Researcher: The target is a bacterial DUF1499 domain-containing protein.

Target sequence: MDTRMKITALFLMIALTGCTGKPPENLGVVRGKLSPCPESPNCVSSRSTDETHQIAPLKATLEDVRQALLKMKRVRIITENDTYIHAEFTSAVMRFVDDAEFLYDPDARLVHVRSASRLGRSDFGVNRKHIEAIRASLKTSPPAR

Starting minibinder sequence: DLTDRLVAEVEALIARIEDPDAVEDAIVQIRMIRQERAEAEGLSGEGVEAMERQHIRWARHMIRYLRRRLQ

Computed backbone of the complex, before any changes:
């Protein structure tokens, strides 16, 4: 058994136990929709109508969103298929994780979004900032064919 | 108290940091600590102690990280 592998595994466990939190159970698509935001303000959703949680959907294709995510720092795509993407955003110092989800609506030609923090109650606008950064990136890049 | 002193040290360090991503993350975490302390009125004594230990752990992690970046 390789000592280097044991040290690497221990190092990864330490990094995961501090600040990342566990993936929530409500990720994914249920009855064709992303899950609603919880009461806490550390979530934005394009299906919400209240000022705390509401955010506009992205006027884009899912491929455009995928390309935008690949250009961003500390973003990992975790799950993707023809209509859905789940990505993790990780903060620079604390390594806190926010889960961003994107669901293409072919009838409306929009990408619905949900972005939520795993830990804490307030994110002081961080999840909104994630989505707005993607929106800004889409305006400056040619759309995918 | 210890949490206040550690947070003040984080604030002093971020004033010297040129990495905007690290500064932003540290500012958000300081705000989270302050908000949770302000909302602690409903917690038991054990709940307050657990929260304070977590805040001390977060602040110490930030200090170690930021000091390394200033070397």
């Amino acid at each position: 058994m390789d000592t280097r592998m044991k040290i690497t595994a221990l190092f990864l466990m330490i990094a995961l136990t501090g600040c990342t939190g566990k993936p929530p159970e409500n990720l994914g698509v249920v009855r064709g929709k992303l899950s609603p935001c919880p009461e806490s303000p550390n979530c934005v959703s394009s299906r919400s109508t209240d000022e705390t949680h509401q955010i506009a959907p992205l006027k884009a294709t899912l491929e455009d969103v995928r390309q935008a995510l690949l250009k961003m720092k500390r973003v990992r795509i975790i799950t993707e298929n023809d209509t859905y993407i789940h990505a993790e955003f990780t903060s620079a110092v604390m390594r806190f994780v926010d889960d961003a989800e994107f669901l293409y609506d072919p009838d409306a030609r929009l990408v619905h979004v949900r972005s939520a923090s795993r830990l804490g109650r307030s994110d002081f606008g961080v999840n909104r900032k994630h989505i707005e950064a993607i929106r800004a990136s889409l305006k400056t890049s040619p759309p995918a064919r | 108290d210890l949490t206040d002193r550690l947070v003040a040290e984080v604030e002093a360090l971020i004033a010297r940091i040129e990495d905007p991503d690290a500064v932003e993350d540290a500012i958000v975490q300081i705000r989270m600590i302050r908000q949770e302390r302000a909302e602690a009125e409903g917690l038991s004594g054990e709940g307050v102690e657990a929260m304070e230990r977590q805040h001390i752990r977060w602040a110490r992690h930030m200090i170690r990280y930021l000091r390394r970046r200033l070397q």

Modeller: Every structure and binding effect discussed here is a computed prediction, not a measurement.

Researcher: The first mutant is Glu36Ala, in binder helix 2, where the glutamate has no steady contact with the target. Which way does the affinity move?

Modeller: The predicted affinity stays about where it is, so the starting design stands. Alanine makes no lasting contact either, which suggests that the glutamate's charge is dispensable here.

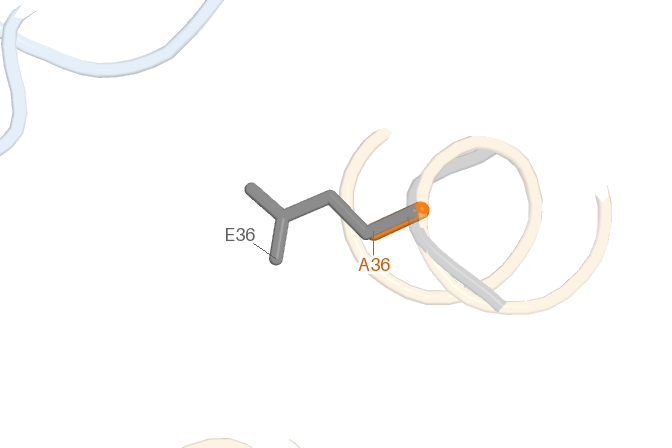
Glu36Ala, with the old binder laid onto the new pose, the old side chain gray and the new one orange; target residues, blue in close-ups, are too distant to appear. Throughout, dashed lines are the polar contacts of just the one model drawn; the text follows the consensus of the predictions, so the two can differ.

Researcher: Binder Asp25, in helix 2, hydrogen-bonds to the target's Ser91 and the backbone of Ala92, Val93 and Met94, and nestles against that stretch. Is Asp25Ile likely to harm binding?

Modeller: Yes, severe harm is predicted, and Asp25 stays. The mutant has no reliable bound pose. Isoleucine's side chain cannot form hydrogen bonds, so it probably leaves the target loop's backbone without a polar partner.

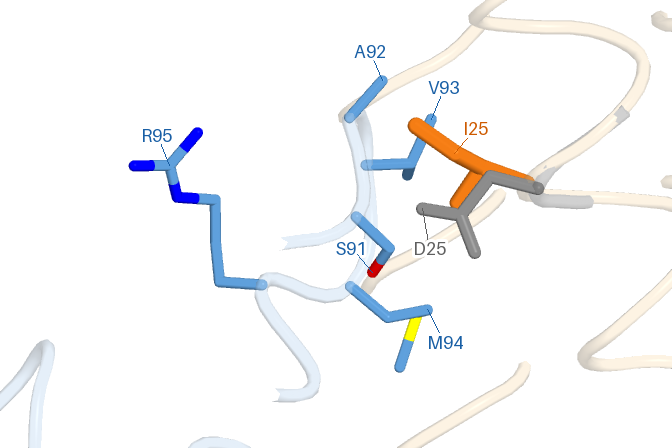
Asp25Ile laid onto the earlier design's pose, with target residues Ser91 through Arg95.

Researcher: Binder Arg31, in helix 2, rests against target Phe124. Does Arg31Leu weaken the interaction?

Modeller: No, the modelled interaction tightens, making this the best design so far. Leucine keeps the Phe124 contact, and a compact hydrocarbon plausibly suits that ring better than a long, flexible, charged side chain. The gain comes even though binder Val28 loses touch with target Val126, and binder Gln29 with target Phe96.

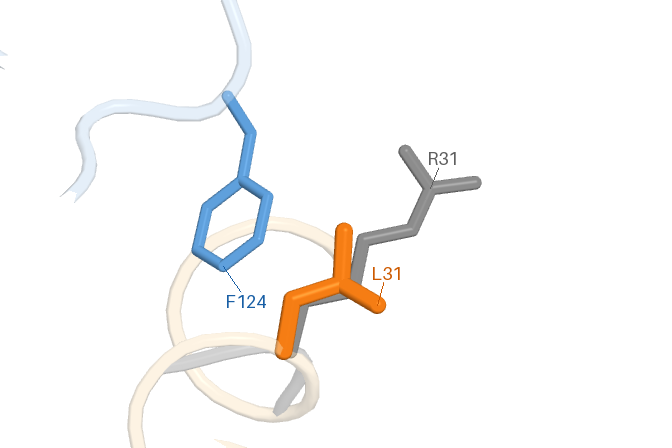
Arg31Leu beside target Phe124.

Researcher: In that design, Met62 in binder helix 3 lies against target Val93 and Met94. Does Met62Lys make the binder stick better?

Modeller: No, predicted binding is far worse, so methionine remains. No convincing complex emerges. The likely problem is that lysine brings a charge to a greasy patch with nothing to compensate for its burial.

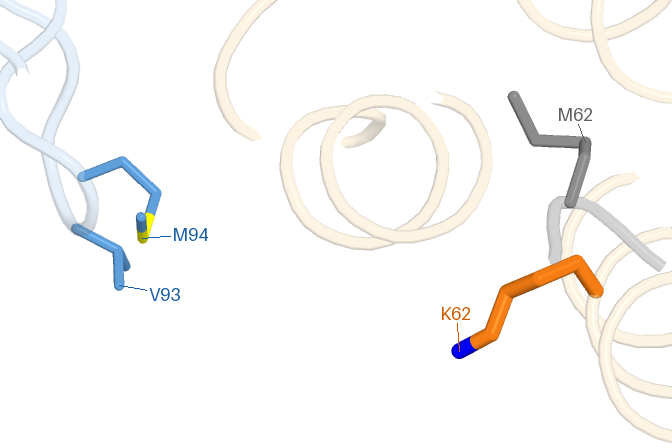
Met62Lys with target Val93 and Met94.

Researcher: Gln35, in binder helix 2, also leans on target Phe124. Any binding benefit from Gln35Met?

Modeller: None. It is a large predicted liability and is dropped. The binder's placement becomes uncertain, leaving no contacts to interpret. Methionine might seem a natural neighbour for an aromatic ring, but glutamine's polar tip may matter here.

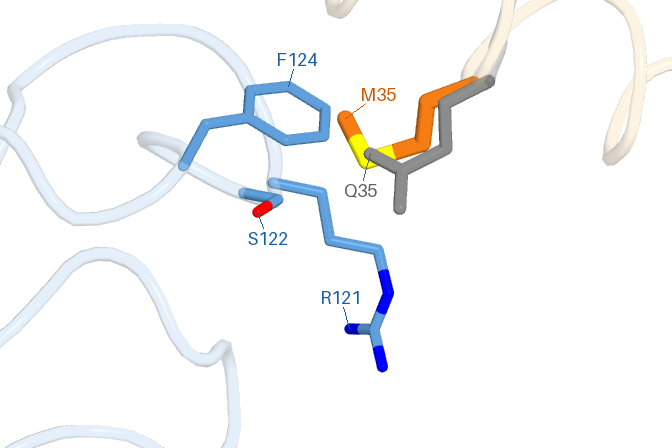
Gln35Met laid onto the earlier design's pose, with target Arg121, Ser122 and Phe124.

Researcher: Take the same glutamine against target Phe124. In which direction does affinity move with Gln35His?

Modeller: Downward in the prediction, though less steeply than with methionine, and Gln35 is kept. Histidine touches both Ser122 and Phe124 on the target. Perhaps its ring preserves some useful polarity but cannot position it as the flexible amide does.

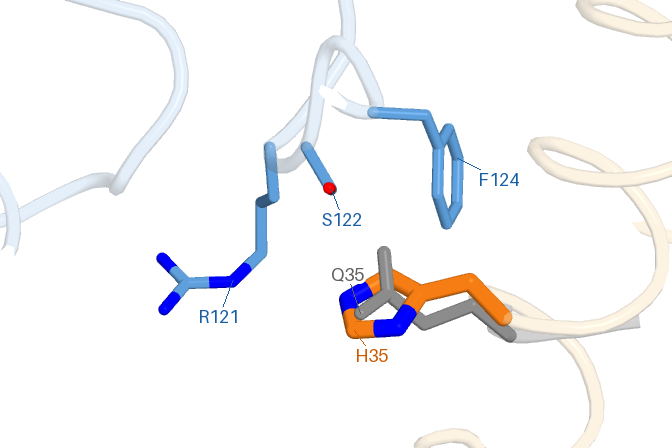
Gln35His with target Arg121, Ser122 and Phe124.

Researcher: Binder Gln29, in helix 2, now only grazes target Met94. Is Gln29Thr likely to be harmful?

Modeller: No, it is predicted to help, and it joins Arg31Leu in the best design so far. Threonine brushes target Met94 and Phe96, while binder Val28 regains its contact with target Val126. The shorter side chain may let the helix settle more comfortably, since its own contacts are faint.

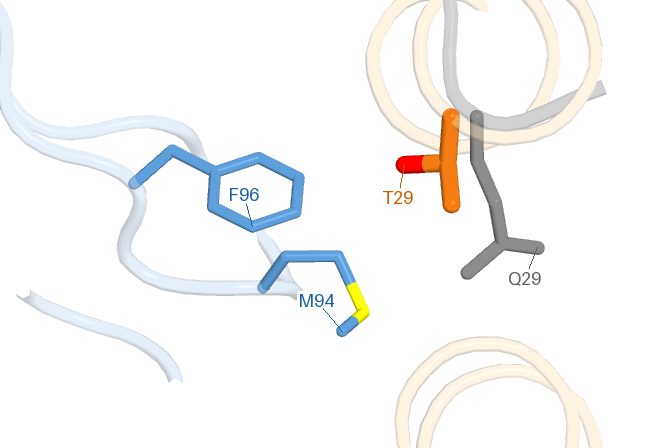
Gln29Thr with target Met94 and Phe96.

Researcher: Asp21, in binder helix 2, forms salt bridges with target Lys73 and Arg74 and also sits against the arginine. Does Asp21Gln weaken the interaction?

Modeller: Yes, the computed interaction is much weaker, so aspartate stays. Glutamine hydrogen-bonds to Arg74, but the salt bridges vanish. A neutral amide appears to be a poor substitute for a negative charge beside this basic loop.

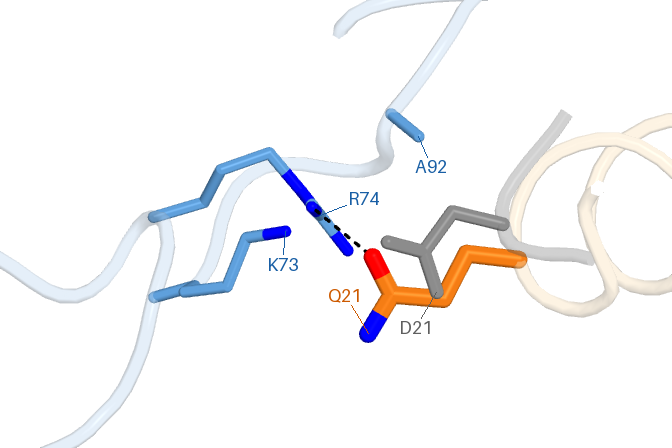
Asp21Gln with target Lys73, Arg74 and Ala92.

Researcher: Trp58, in binder helix 3, covers target Met94 and Phe96. Does the binder hold on better with Trp58Gln?

Modeller: No, predicted binding is roughly unchanged, and the swap is not carried forward. Glutamine still meets Met94 but loses Phe96, and binder Val28 parts from target Val126. The large ring seems optional, though the contacts don't explain why these losses cost so little.

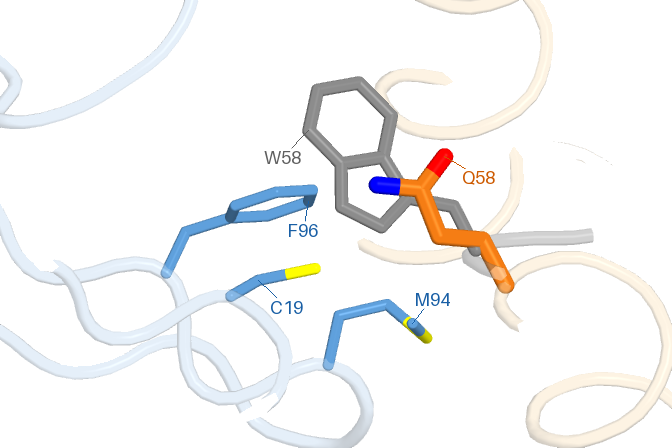
Trp58Gln with target Cys19, Met94 and Phe96.

Researcher: In the best design so far, Glu36 in helix 2 just skims target Gly120 and Arg121. Any benefit from Glu36Ile?

Modeller: None. Binding is expected to suffer badly, and Glu36 remains. The mutant finds no dependable pose. Alanine is tolerated here in the starting design, so losing the charge is probably not the whole story. A bulky, branched hydrophobe may fit poorly beside that target loop.

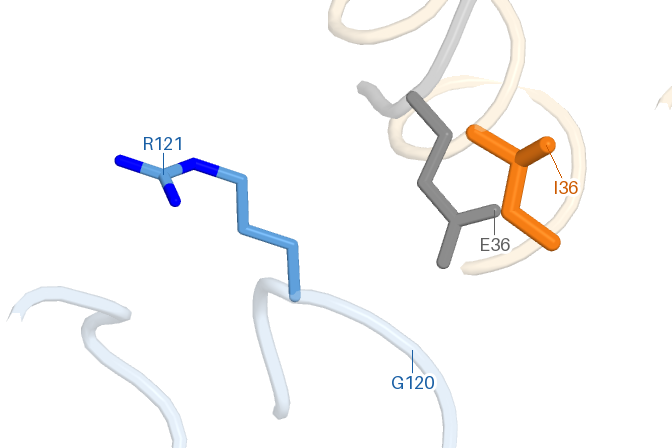
Glu36Ile laid onto the earlier design's pose, with target Gly120 and Arg121.

Researcher: Back to binder Asp25, still hydrogen-bonded to target Ser91 and the backbone from Ala92 to Met94. Where does affinity go with Asp25Thr?

Modeller: Sharply downward, by prediction, so Asp25 stays again. As with isoleucine, no trustworthy bound arrangement appears. Threonine is polar, but its hydroxyl presumably cannot match the carboxylate's reach and ability to accept hydrogen bonds along the loop.

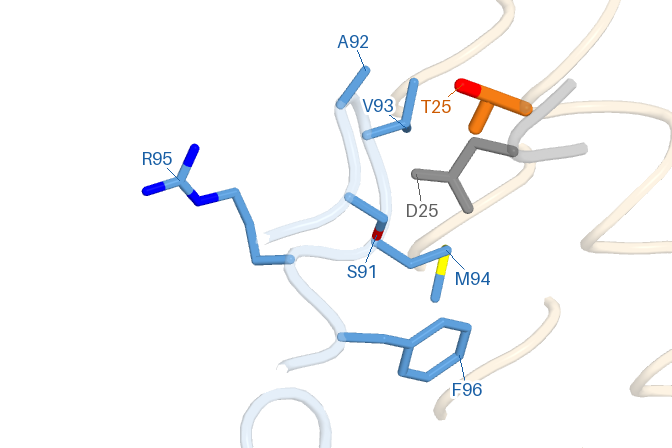
Asp25Thr laid onto the earlier design's pose, with target residues Ser91 through Phe96.

Researcher: Tyr65, in binder helix 3, presses against target Val93. Is Tyr65Phe likely to hurt binding?

Modeller: No, it is predicted to be about neutral, and tyrosine is retained. Phenylalanine makes the same contact, suggesting that the ring does the work and the hydroxyl adds little.

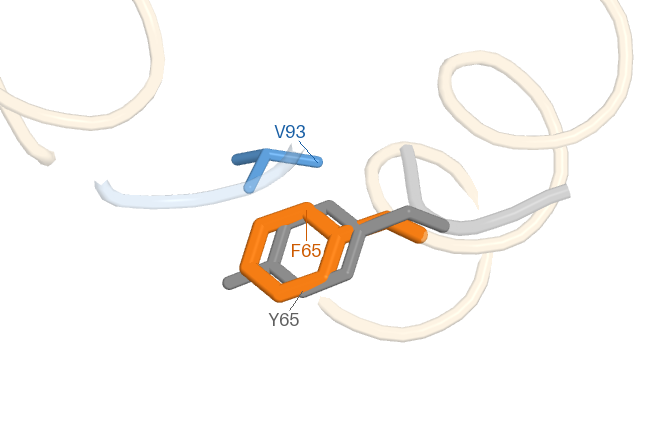
Tyr65Phe beside target Val93.

Researcher: Binder Asp21 still pairs with target Lys73 and Arg74. Does Asp21Ser loosen the interaction?

Modeller: Yes, the modelled interaction weakens, and the swap is set aside. Serine forms no salt bridges and only brushes target Arg74 and Ala92. Both neutral replacements point to a need for the charge, although the contacts don't show why serine costs less than glutamine.

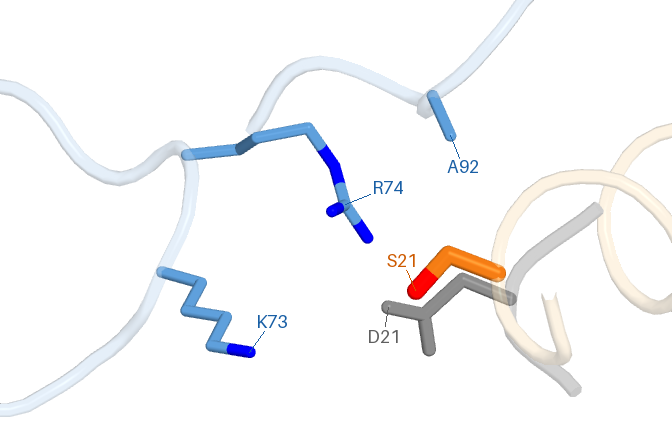
Asp21Ser with target Lys73, Arg74 and Ala92.

Researcher: Arg69, in binder helix 3, has no persistent partner on the target. Does Arg69Glu make the binder stick better?

Modeller: Yes, predicted binding improves, and the swap enters the best design so far. Glutamate has no persistent partner either, so direct contacts don't explain it. The charge reversal might suit a site rich in lysine and arginine from a distance, or it might steady the binder itself.

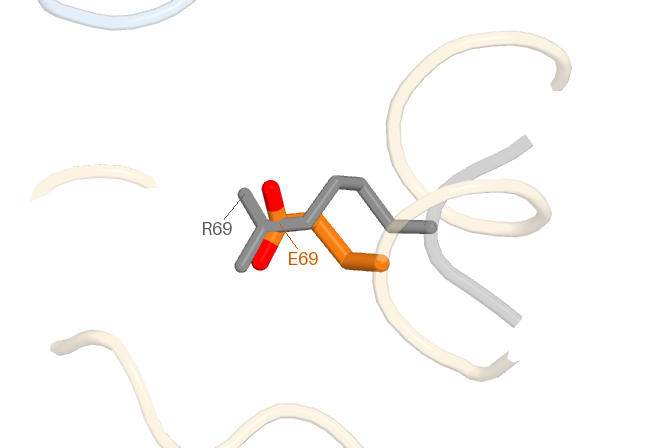
Arg69Glu, with no target residue near enough to be drawn.

Researcher: Val28, in binder helix 2, sits against target Val126. Any binding benefit from Val28Ala?

Modeller: None. The predicted loss is large, so valine stays. Alanine makes no steady target contact, and a salt bridge between binder Glu39 and target Arg121 also disappears. Other mutants lose the Val126 contact without a predicted penalty, so valine's bulk may matter more broadly for seating the helix.

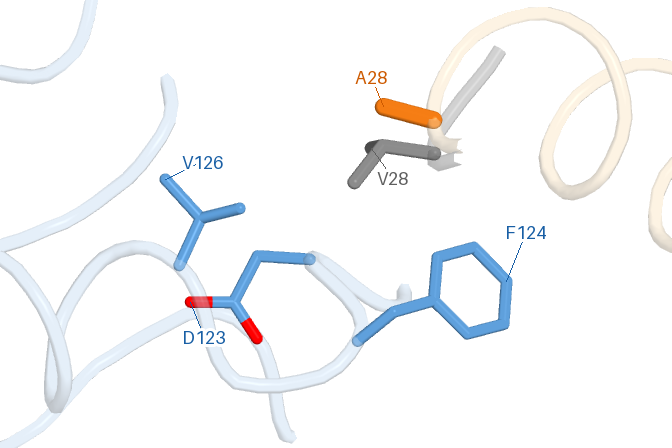
Val28Ala with target Asp123, Phe124 and Val126.

Researcher: Leu66, in binder helix 3, does not consistently reach the target. Which way does affinity move with Leu66Phe?

Modeller: Upward in the prediction, and the swap is kept. Phenylalanine reaches target Val93, while binder Met62 gives up its contact there and binder Thr29 settles against target Phe96. The larger ring probably extends the hydrophobic cover over this loop.

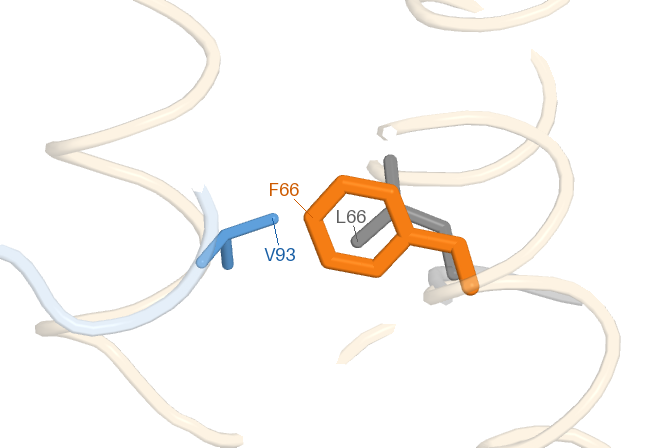
Leu66Phe beside target Val93.

Researcher: Which design comes out best overall?

Modeller: The one combining Gln29Thr, Arg31Leu, Leu66Phe and Arg69Glu. It is predicted to bind far better than the start, and its interface is modelled with confidence.

Final sequence: DLTDRLVAEVEALIARIEDPDAVEDAIVTILMIRQERAEAEGLSGEGVEAMERQHIRWARHMIRYFRRELQ

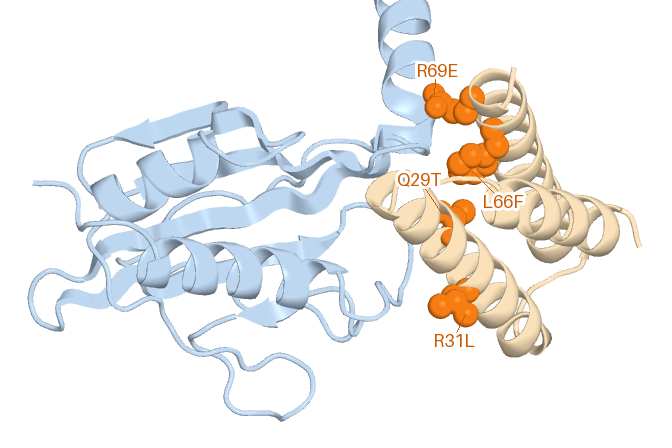
The whole final complex, with the target pale blue, the binder pale orange and the side chains that differ from the start as orange spheres.

Researcher: What does this target want from a binder?

Modeller: The predictions favor acidic anchors on binder helix 2. Asp21 pairs with target Lys73 and Arg74, while Asp25 holds target Ser91 and the backbone from Ala92 to Met94.

Around these, they favor hydrophobic cover for target Val93, Met94 and Phe96. The binder supplies it through a compact Thr29 and, on helix 3, Trp58, Met62 and aromatic rings at 65 and 66. Binder His61 adds a hydrogen bond to the backbone of target Val93. Target Phe124 is met by binder Leu31, Met32 and Gln35, whose amide also hydrogen-bonds to target Ser122 in the final design. Nearby, binder Val28 meets target Val126, and binder Glu24 pairs with target Lys129. No mutant tests Glu24, Met32 or His61. Away from direct contact, glutamate is preferred to arginine at binder position 69.

The predictions tolerate glutamine at binder position 58, phenylalanine at 65 and alanine at 36. They argue against neutralizing either aspartate, putting lysine at 62, shrinking Val28, replacing Gln35 with methionine or histidine, and placing isoleucine at 36.